Nanobody designs against a DUF465 domain-containing protein from Deferribacterales

The starting design was a 123-residue nanobody modelled against a helical surface of the Deferribacterales DUF465 domain-containing protein. Every structure and binding outcome described here was computed, not measured.

Target sequence: MLKVENELVEKMVQTDQDFRKLFEAHISFEQDLEALYSLKYFPPEVEAKIKEIKISKLRGKDKMEMLLAQKKSENNK

Starting nanobody: QVQLVESGGGLAKPGGSLRLSCVATGTSVSLGIVGWYRQAPGKDRELVAEIYSRGGTKYADSVKGRFTISRDDAKNAVYLQMSDLKSEDTAVYYCNIFRIGASLSPEDFGNYWGQGTRVTVSS

Computed backbone of the complex, before any changes:
């Protein structure tokens, strides 16, 4: 979803500090998941951590999509 | 409840050093994006340095090579080592945690700020 609007995303990362933090957090969540998925086994605490990160990642993505939609609306006016 | 308590500010001479500390309660400094911002009189608050959950860092161009951010997970603290201080570094410095939690609480999403610690660099 974020990949569809790469040019607007890049502009917002440079000009909107709140959006930049959301974007950086998204990257961090992806890195955390990749590291956890590389483990040989998943005891309950690892599975719980993966679930929490996925929820946090979704919350951040939803907020970024909302901000992108608001920016598109502002640009069309 | 999240609390951030800064310390280590004060008066320094040009070329001097200071170390700022921020101790957090109610959240972990290893979760989310943790960093330092500063606000000089008449200016907007600006990023100084931040550290990510996996240890990557970002610095403002004006402080690269002079300031170092670090994190101590055992003490739940984040630090800013300031070296080669200049008059333009004079500001109130704020500790910041940005977090996107997995709970249903609305407060578990967003920025948490300390009250600030003042740094004055003057001859």
């Amino acid at each position: 979803m974020l990949k569809v609007e790469n040019e607007l995303v890049e502009k917002m990362v440079q000009t909107d500090q709140d959006f930049r933090k959301l974007f950086e957090a998204h990257i961090s969540f992806e890195q955390d998941l990749e590291a956890l998925y590389s483990l040989k086994y998943f005891p309950p605490e690892v599975e719980a951590k993966i679930k929490e990160i996925k929820i946090s990642k979704l919350r951040g993505k939803d907020k970024m999509e909302m901000l992108l939609a608001q920016k598109k609306s502002e640009n069309n006016k | 409840q999240v609390q951030l308590v800064e310390s280590g500010g004060g008066l320094a001479k040009p070329g001097g050093s200071l170390r700022l500390s921020c101790v957090a309660t109610g959240t972990s400094v290893s979760l989310g994006i943790v960093g330092w911002y500063r606000q000089a009189p008449g200016k907007d608050r600006e990023l100084v340095a931040e550290i990510y959950s996996r240890g990557g860092t970002k610095y403002a161009d004006s402080v690269k090579g002079r300031f170092t951010i670090s994190r101590d997970d055992a003490k739940n603290a984040v630090y800013l080592q300031m070296s080669d201080l200049k008059s333009e570094d004079t500001a109130v410095y704020y500790c910041n945690i940005f977090r996107i939690g997995a709970s249903l609480s609305p407060e578990d999403f967003g920025n948490y700020w300390g009250q600030g610690t003042r740094v004055t660099v003057s001859s």

Residues are numbered sequentially along each chain, not by an antibody scheme, and all mutations were in the binder. Its CDR3 lay across the target's helices, with Phe98 against target Lys21 and Leu22, Ile100 against target Phe29 and Ser56, and the backbone of residues 100 to 103 hydrogen bonding to target Ser56 and Arg59. In CDR2, Glu50 and Arg54 formed salt bridges with target Arg20 and Asp32, respectively. This design was the first lead.

Design 1. The variant with asparagine in place of Ile100 showed sharply reduced predicted binding. Isoleucine had rested against target Phe29 and Ser56, whereas the variant could not be placed reliably on the target. A polar amide was probably a poor substitute for hydrocarbon beside an aromatic ring.

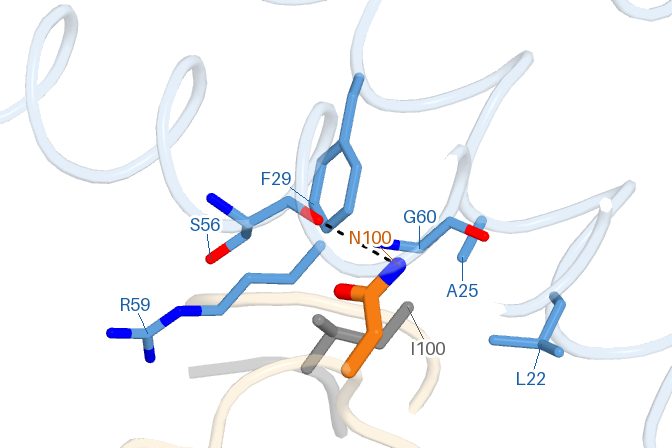
Asparagine in place of Ile100 near target Leu22, Phe29 and Ser56, with the old side chain gray, the new one orange and target residues blue. The close-ups each come from a single predicted structure, whose polar contacts are dashed; a bond that most other predictions lack is treated as absent in the text.

Design 2. For this binder, leucine in place of Ser53 with alanine in place of Ile100 was predicted to hinder binding severely. No dependable complex emerged. Leucine could not reproduce the serine's hydrogen bond to target Asp32, and alanine offered little surface to target Phe29, so either may have been responsible.

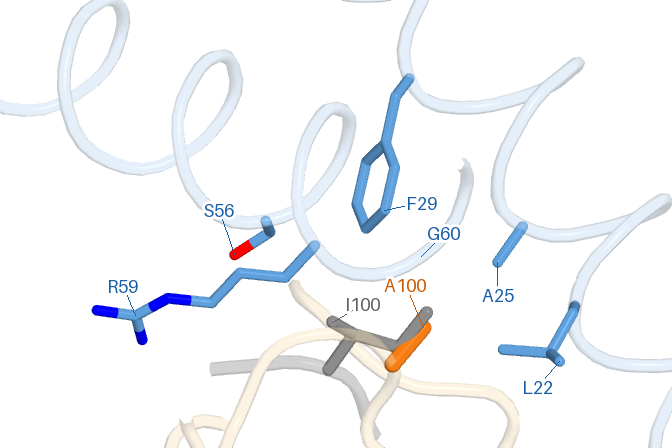
Alanine in place of Ile100, with target Leu22, Phe29 and Ser56.

Design 3. With phenylalanine in place of Tyr52, predicted binding weakened. The ring still lay against target Glu24 and now also met Ser28, but binder Arg54, Gly101 and Phe109 each lost contact with part of the target. Despite new polar bonds elsewhere, removing the hydroxyl seemed to shift the fit unfavorably.

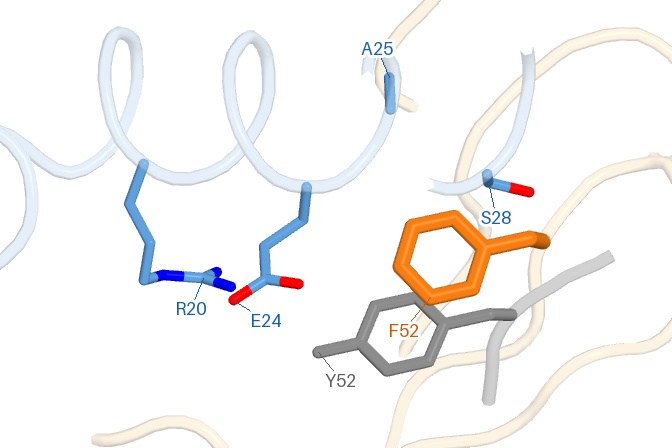
Phenylalanine in place of Tyr52, with target Arg20, Glu24 and Ser28.

Design 4. With tyrosine in place of Ile100, the interface was expected to become much weaker. The model found no convincing arrangement of the chains. Taken with asparagine, this suggested that the space beside target Phe29 suited a compact, nonpolar side chain better than a polar or bulky one.

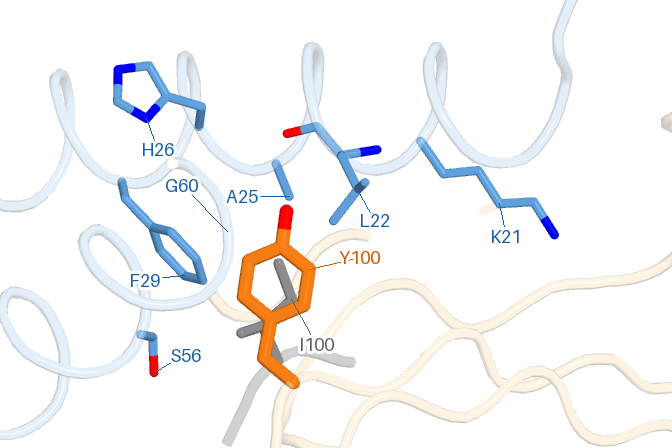
Tyrosine in place of Ile100, with target Leu22, His26, Phe29 and Ser56.

Design 5. The variant with tyrosine in place of both Phe98 and Asn111 showed greatly reduced predicted binding. Both original residues had engaged target Lys21, the first by packing and the second by a hydrogen bond. Added bulk may have crowded that lysine, but the variant's placement was too uncertain to tell.

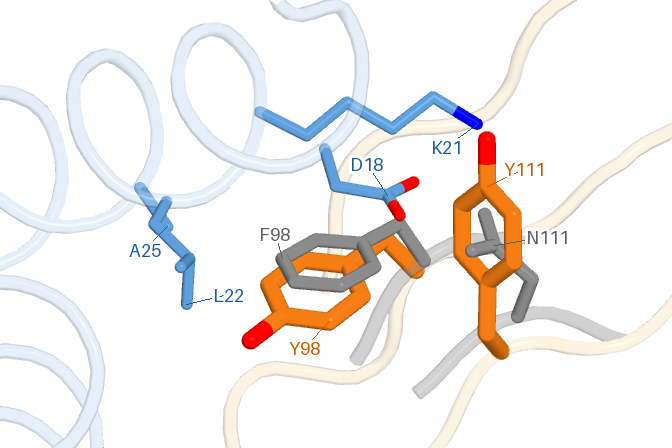
Tyrosines in place of Phe98 and Asn111, laid onto the earlier design's pose, with target Asp18, Lys21 and Leu22.

Design 6. For this binder, arginine in place of Gly56 with proline in place of Ala102 was predicted to help binding. Glycine had made no lasting contact, whereas arginine formed a salt bridge with target Glu24. Proline kept the packing against target Glu52 and Ile55 but gave up a backbone hydrogen bond to target Ser56, while binder Ile100 gained contact with target Leu22. Charge pairing or a stiffer loop could explain the gain. This became the current lead, with both mutations carried forward.

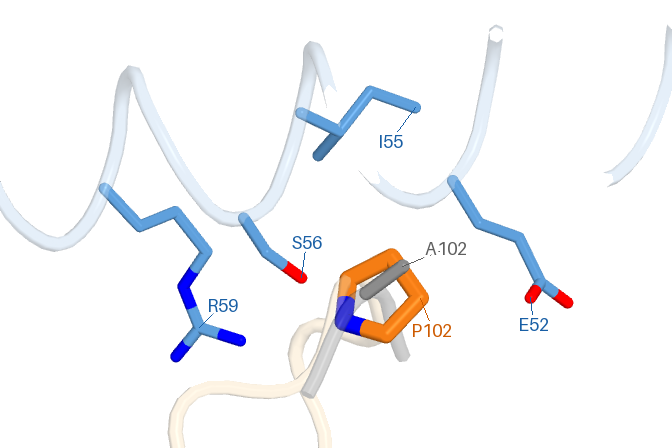
Proline in place of Ala102, with target Glu52, Ile55, Ser56 and Arg59.

Design 7. With methionine in place of Phe98, proline in place of Ile100 and phenylalanine in place of Gly101, predicted binding weakened drastically. The complex was no longer well defined. The mutations replaced both side chains lying against target Leu22, along with a flexible glycine whose backbone bonded to target Arg59, and their effects could not be separated.

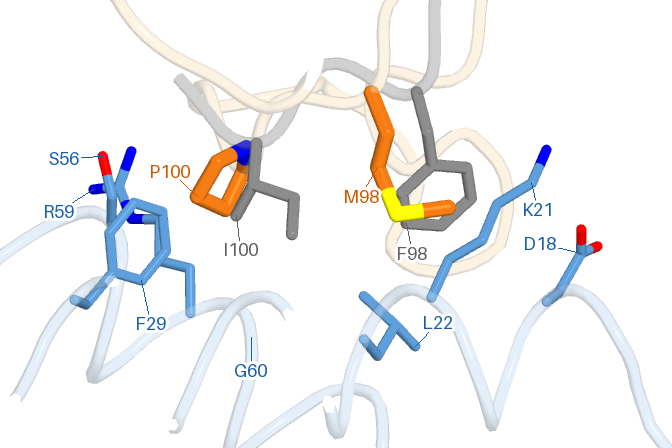
Proline in place of Ile100 and methionine in place of Phe98, with target Lys21, Leu22, Phe29 and Ser56.

Design 8. With methionine in place of both Ser103 and Asp108, and leucine in place of Phe109, the interface was expected to become far weaker. All three original residues had met target Arg59, though the aspartate only marginally, and Phe109 had also covered target Gly60 and Lys63. No trustworthy binding mode remained, perhaps because nonpolar chains replaced polar and aromatic groups around the arginine.

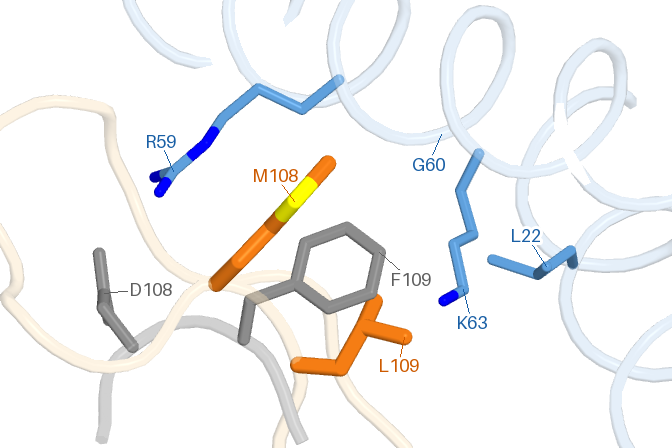
Leucine in place of Phe109 and methionine in place of Asp108, with target Arg59, Gly60 and Lys63.

Design 9. The variant with serine in place of both Arg54 and Gly101 showed reduced predicted binding. Position 54 traded its salt bridge with target Asp32 for a hydrogen bond and packing with target Gln31. Ser101 kept the backbone bond to target Arg59, but binder Phe109 lost its contact with that residue.

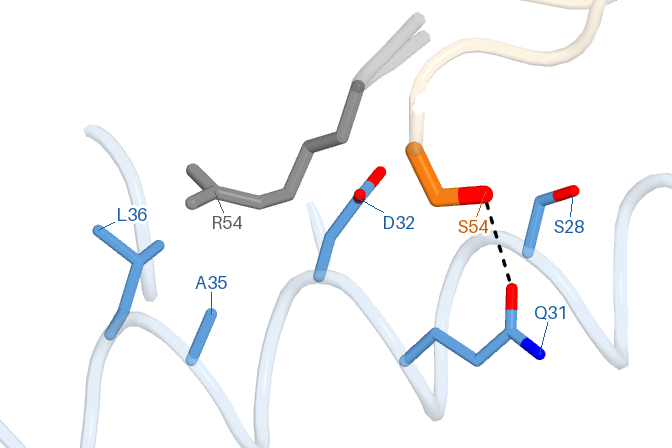
Serine in place of Arg54, with target Ser28, Gln31 and Asp32.

Design 10. For this binder, serine in place of Gly101 alone was predicted to hinder binding greatly. The backbone bond to target Arg59 survived, and binder Leu104 added another. However, binder Tyr52, Ser53 and Ile100 lost their contacts with target Ser28, Asp32 and Leu22, respectively. In this setting, the small added side chain apparently disturbed the fit well beyond its own position.

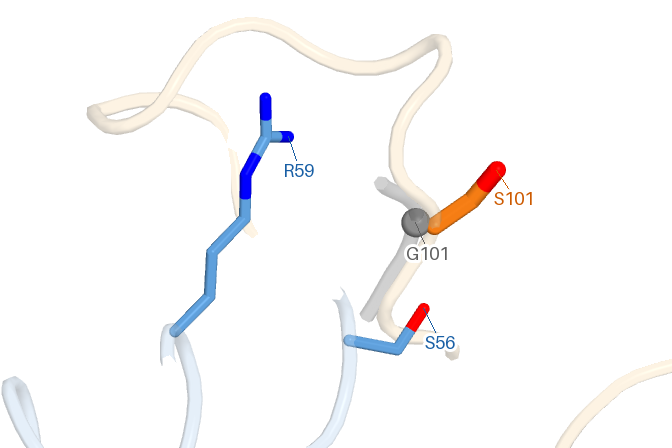
Serine in place of Gly101, with target Ser56 and Arg59.

Design 11. With proline in place of Ser103, predicted binding weakened sharply. The serine's backbone had hydrogen bonded to target Arg59, and the variant had no credible position on the target. Proline lacks an amide hydrogen and restricts backbone angles, so it may have distorted this stretch of CDR3.

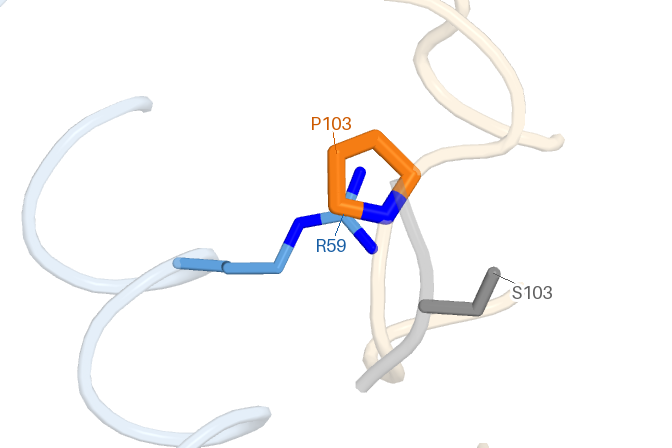
Proline in place of Ser103, laid onto the earlier design's pose, with target Arg59.

Design 12. With tryptophan in place of Ile33 and serine in place of Gly101, the interface was expected to become much weaker. The docking became uncertain. Isoleucine had fitted against target Lys21 and Ala25, where an indole may have been too large, but Ser101 had already been unfavorable alone in this lead.

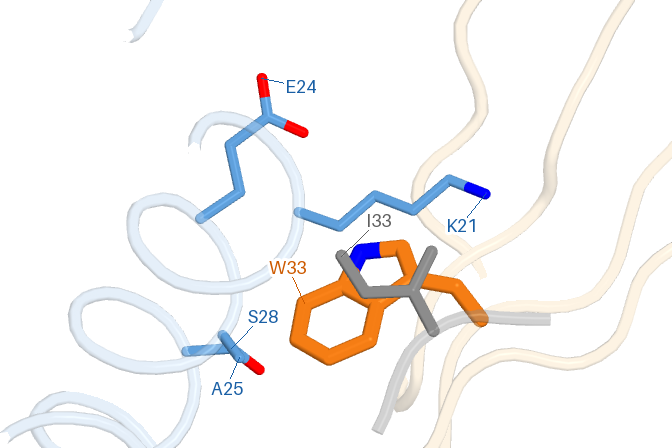
Tryptophan in place of Ile33, with target Lys21, Glu24 and Ala25.

Design 13. The variant with valine in place of Ile33, serine in place of Gly101 and proline in place of Ser105 showed improved predicted binding. Valine kept the contacts with target Lys21 and Ala25, while Ser101 and Pro105 only grazed the target. CDR2 gained hydrogen bonds, from Ser53 to target Ser28 and from Arg56 to the backbone of target Glu24, although Ile100 lost its backbone bond to target Ser56. The smaller valine or the stiffer proline may have let the binder settle in a way that accommodated Ser101. All three mutations passed into the new current lead.

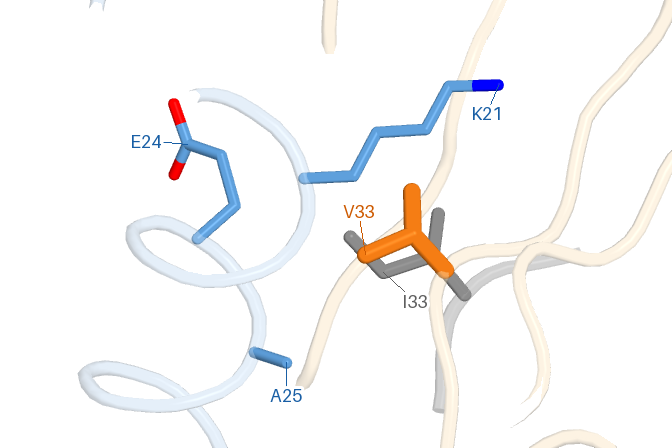
Valine in place of Ile33, with target Lys21, Glu24 and Ala25.

Design 14. For this binder, tryptophan in place of Leu31 was predicted to be roughly binding-neutral. Leucine had touched target Glu52, and the larger ring also reached target Phe29, Ile53 and Ser56. Binder Ser53 and Arg56 meanwhile lost contacts with target Ser28 and Gln31, respectively, which may have cancelled the benefit. Leucine was retained.

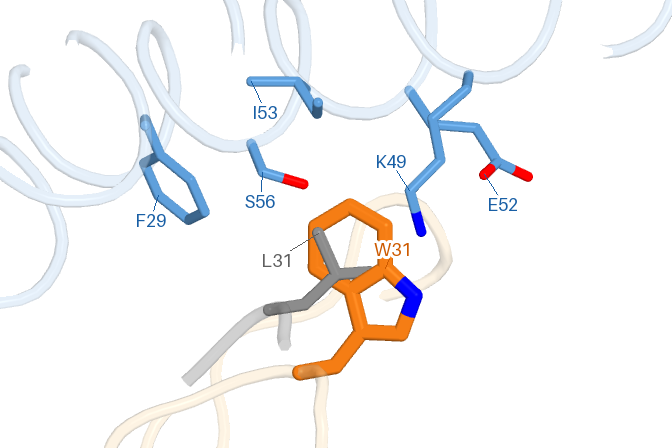
Tryptophan in place of Leu31, with target Phe29, Glu52, Ile53 and Ser56.

Design 15. With asparagine in place of Ser53 and serine in place of Arg56, predicted binding weakened greatly. Asparagine still hydrogen bonded to target Asp32, but no longer to Ser28. The arginine had paired with target Glu24, lain along Ile27 and bonded to Ser28 and Gln31, whereas serine hardly reached the helix. Losing that network was a likely cause, though neither mutation was tested alone.

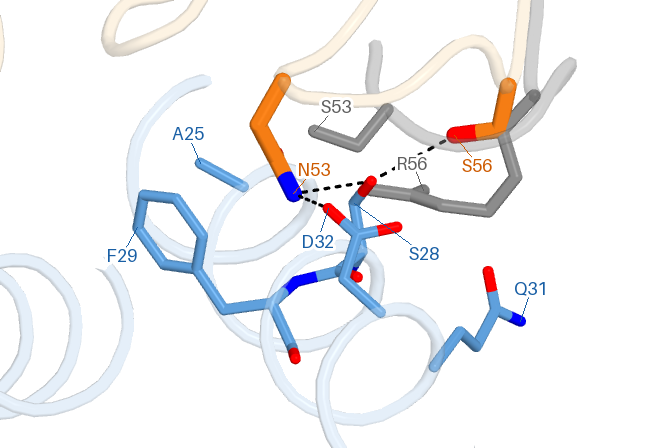
Asparagine in place of Ser53 and serine in place of Arg56, with the old binder laid onto the new pose and target Ser28, Gln31 and Asp32.

Design 16. With serine in place of Arg54, the interface was expected to become stronger. In the current lead, the arginine merely leaned on target Gln31 and no longer had its salt bridge to Asp32. Serine sat against target Ser28 and Gln31 and hydrogen bonded to both, while binder Ser53 gained packing with target Phe29. Unlike in design 9, there was no salt bridge to give up, which may explain the different result. This became the current lead.

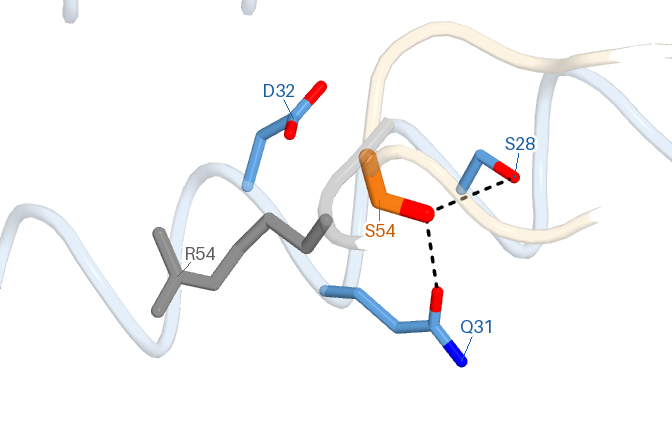
Serine in place of Arg54, with the old binder laid onto the new pose and target Ser28, Gln31 and Asp32.

Design 17. The variant with leucine in place of Phe98, tyrosine in place of Ser101 and glutamate in place of Leu104 showed reduced predicted binding. Leucine kept target Lys21 and Leu22 but lost Asp18, and position 104 lost its backbone bond to target Arg59. Tyrosine reached target Glu52 and Ile55, perhaps displacing the loop, since binder Pro102 lost target Glu52 and Pro106 lost target Arg59 and Asp62.

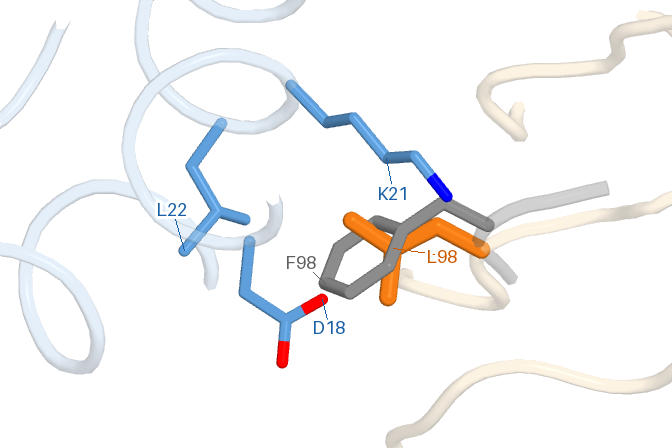
Leucine in place of Phe98, with target Asp18, Lys21 and Leu22.

Design 18. For this binder, alanine in place of Tyr52 with asparagine in place of Ser53 was predicted to hinder binding severely. Alanine lost the ring's contact with target Glu24, and asparagine met target Ser28 instead of Phe29 and Asp32. Binder Arg56 also lost much of its hold on the helix, suggesting that these neighbors had helped position it.

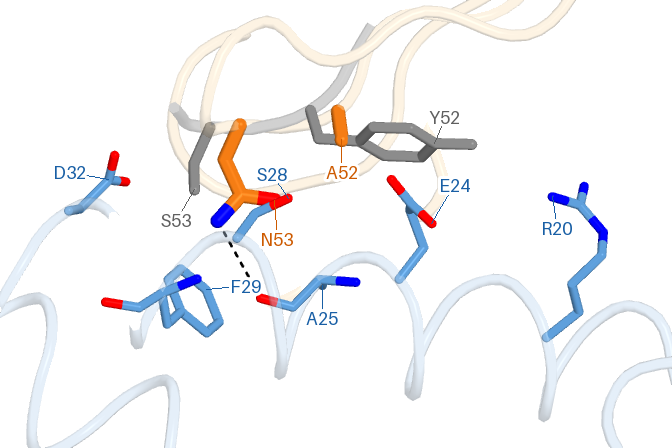
Asparagine in place of Ser53 and alanine in place of Tyr52, with target Glu24, Ser28, Phe29 and Asp32.

Design 19. With glycine in place of Ser54, methionine in place of Phe98 and arginine in place of Pro105, predicted binding weakened sharply. Glycine lost the hydrogen bonds to target Ser28 and Gln31, methionine kept the phenylalanine's partners, and arginine found no stable partner. The missing hydroxyl or a looser CDR3 may have outweighed a new salt bridge from binder Lys58 to target Glu24.

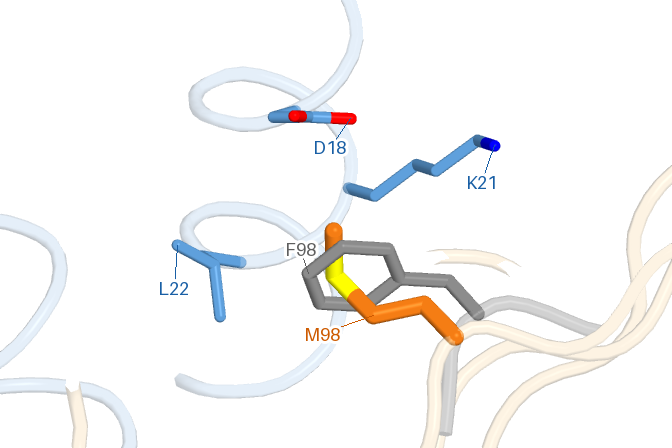
Methionine in place of Phe98, with target Asp18, Lys21 and Leu22.

Design 16 was the best overall, with a confidently modelled interface and far better predicted binding than the start. It carried Val33, Ser54, Arg56, Ser101, Pro102 and Pro105.

Final nanobody: QVQLVESGGGLAKPGGSLRLSCVATGTSVSLGVVGWYRQAPGKDRELVAEIYSSGRTKYADSVKGRFTISRDDAKNAVYLQMSDLKSEDTAVYYCNIFRISPSLPPEDFGNYWGQGTRVTVSS

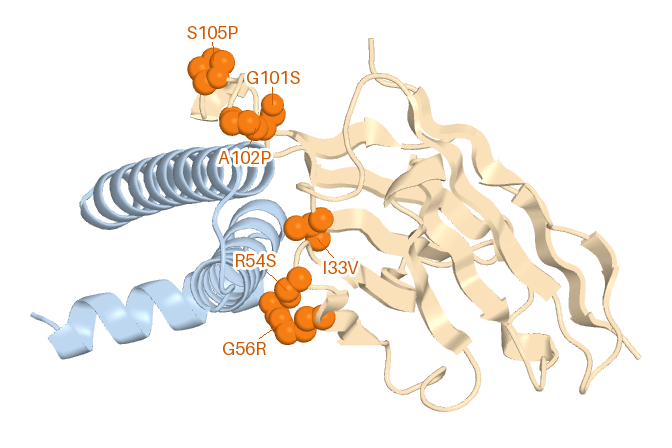
The whole final complex, with the target pale blue, the binder pale orange and side chains that differ from the start as orange spheres.

The predictions favored a compact hydrophobic side chain at binder position 100, against target Leu22 and Phe29, with Phe98 beside it covering target Asp18, Lys21 and Leu22. Binder Tyr37, Asn96 and Asn111 supplied hydrogen bonds to target Lys21. In CDR2, the favored arrangement had Glu50 opposite target Arg20, Tyr52 and Arg56 at target Glu24, and small hydroxyl side chains at 53 and 54 for target Asp32, Ser28 and Gln31. On the other helix, it had backbone hydrogen bonds to target Arg59, with binder Pro102 against target Glu52 and Ile55 and Pro106 against target Arg59, Asp62, Lys63 and Met66.

The predictions disfavored asparagine or tyrosine at binder position 100, proline at 103 and removal of the Tyr52 hydroxyl, as well as combinations that stripped polar contacts from CDR2. Extra bulk at 31 brought no net gain. Serines at 54 and 101 were favored only alongside other changes, so their value depended on how the rest of the binder sat.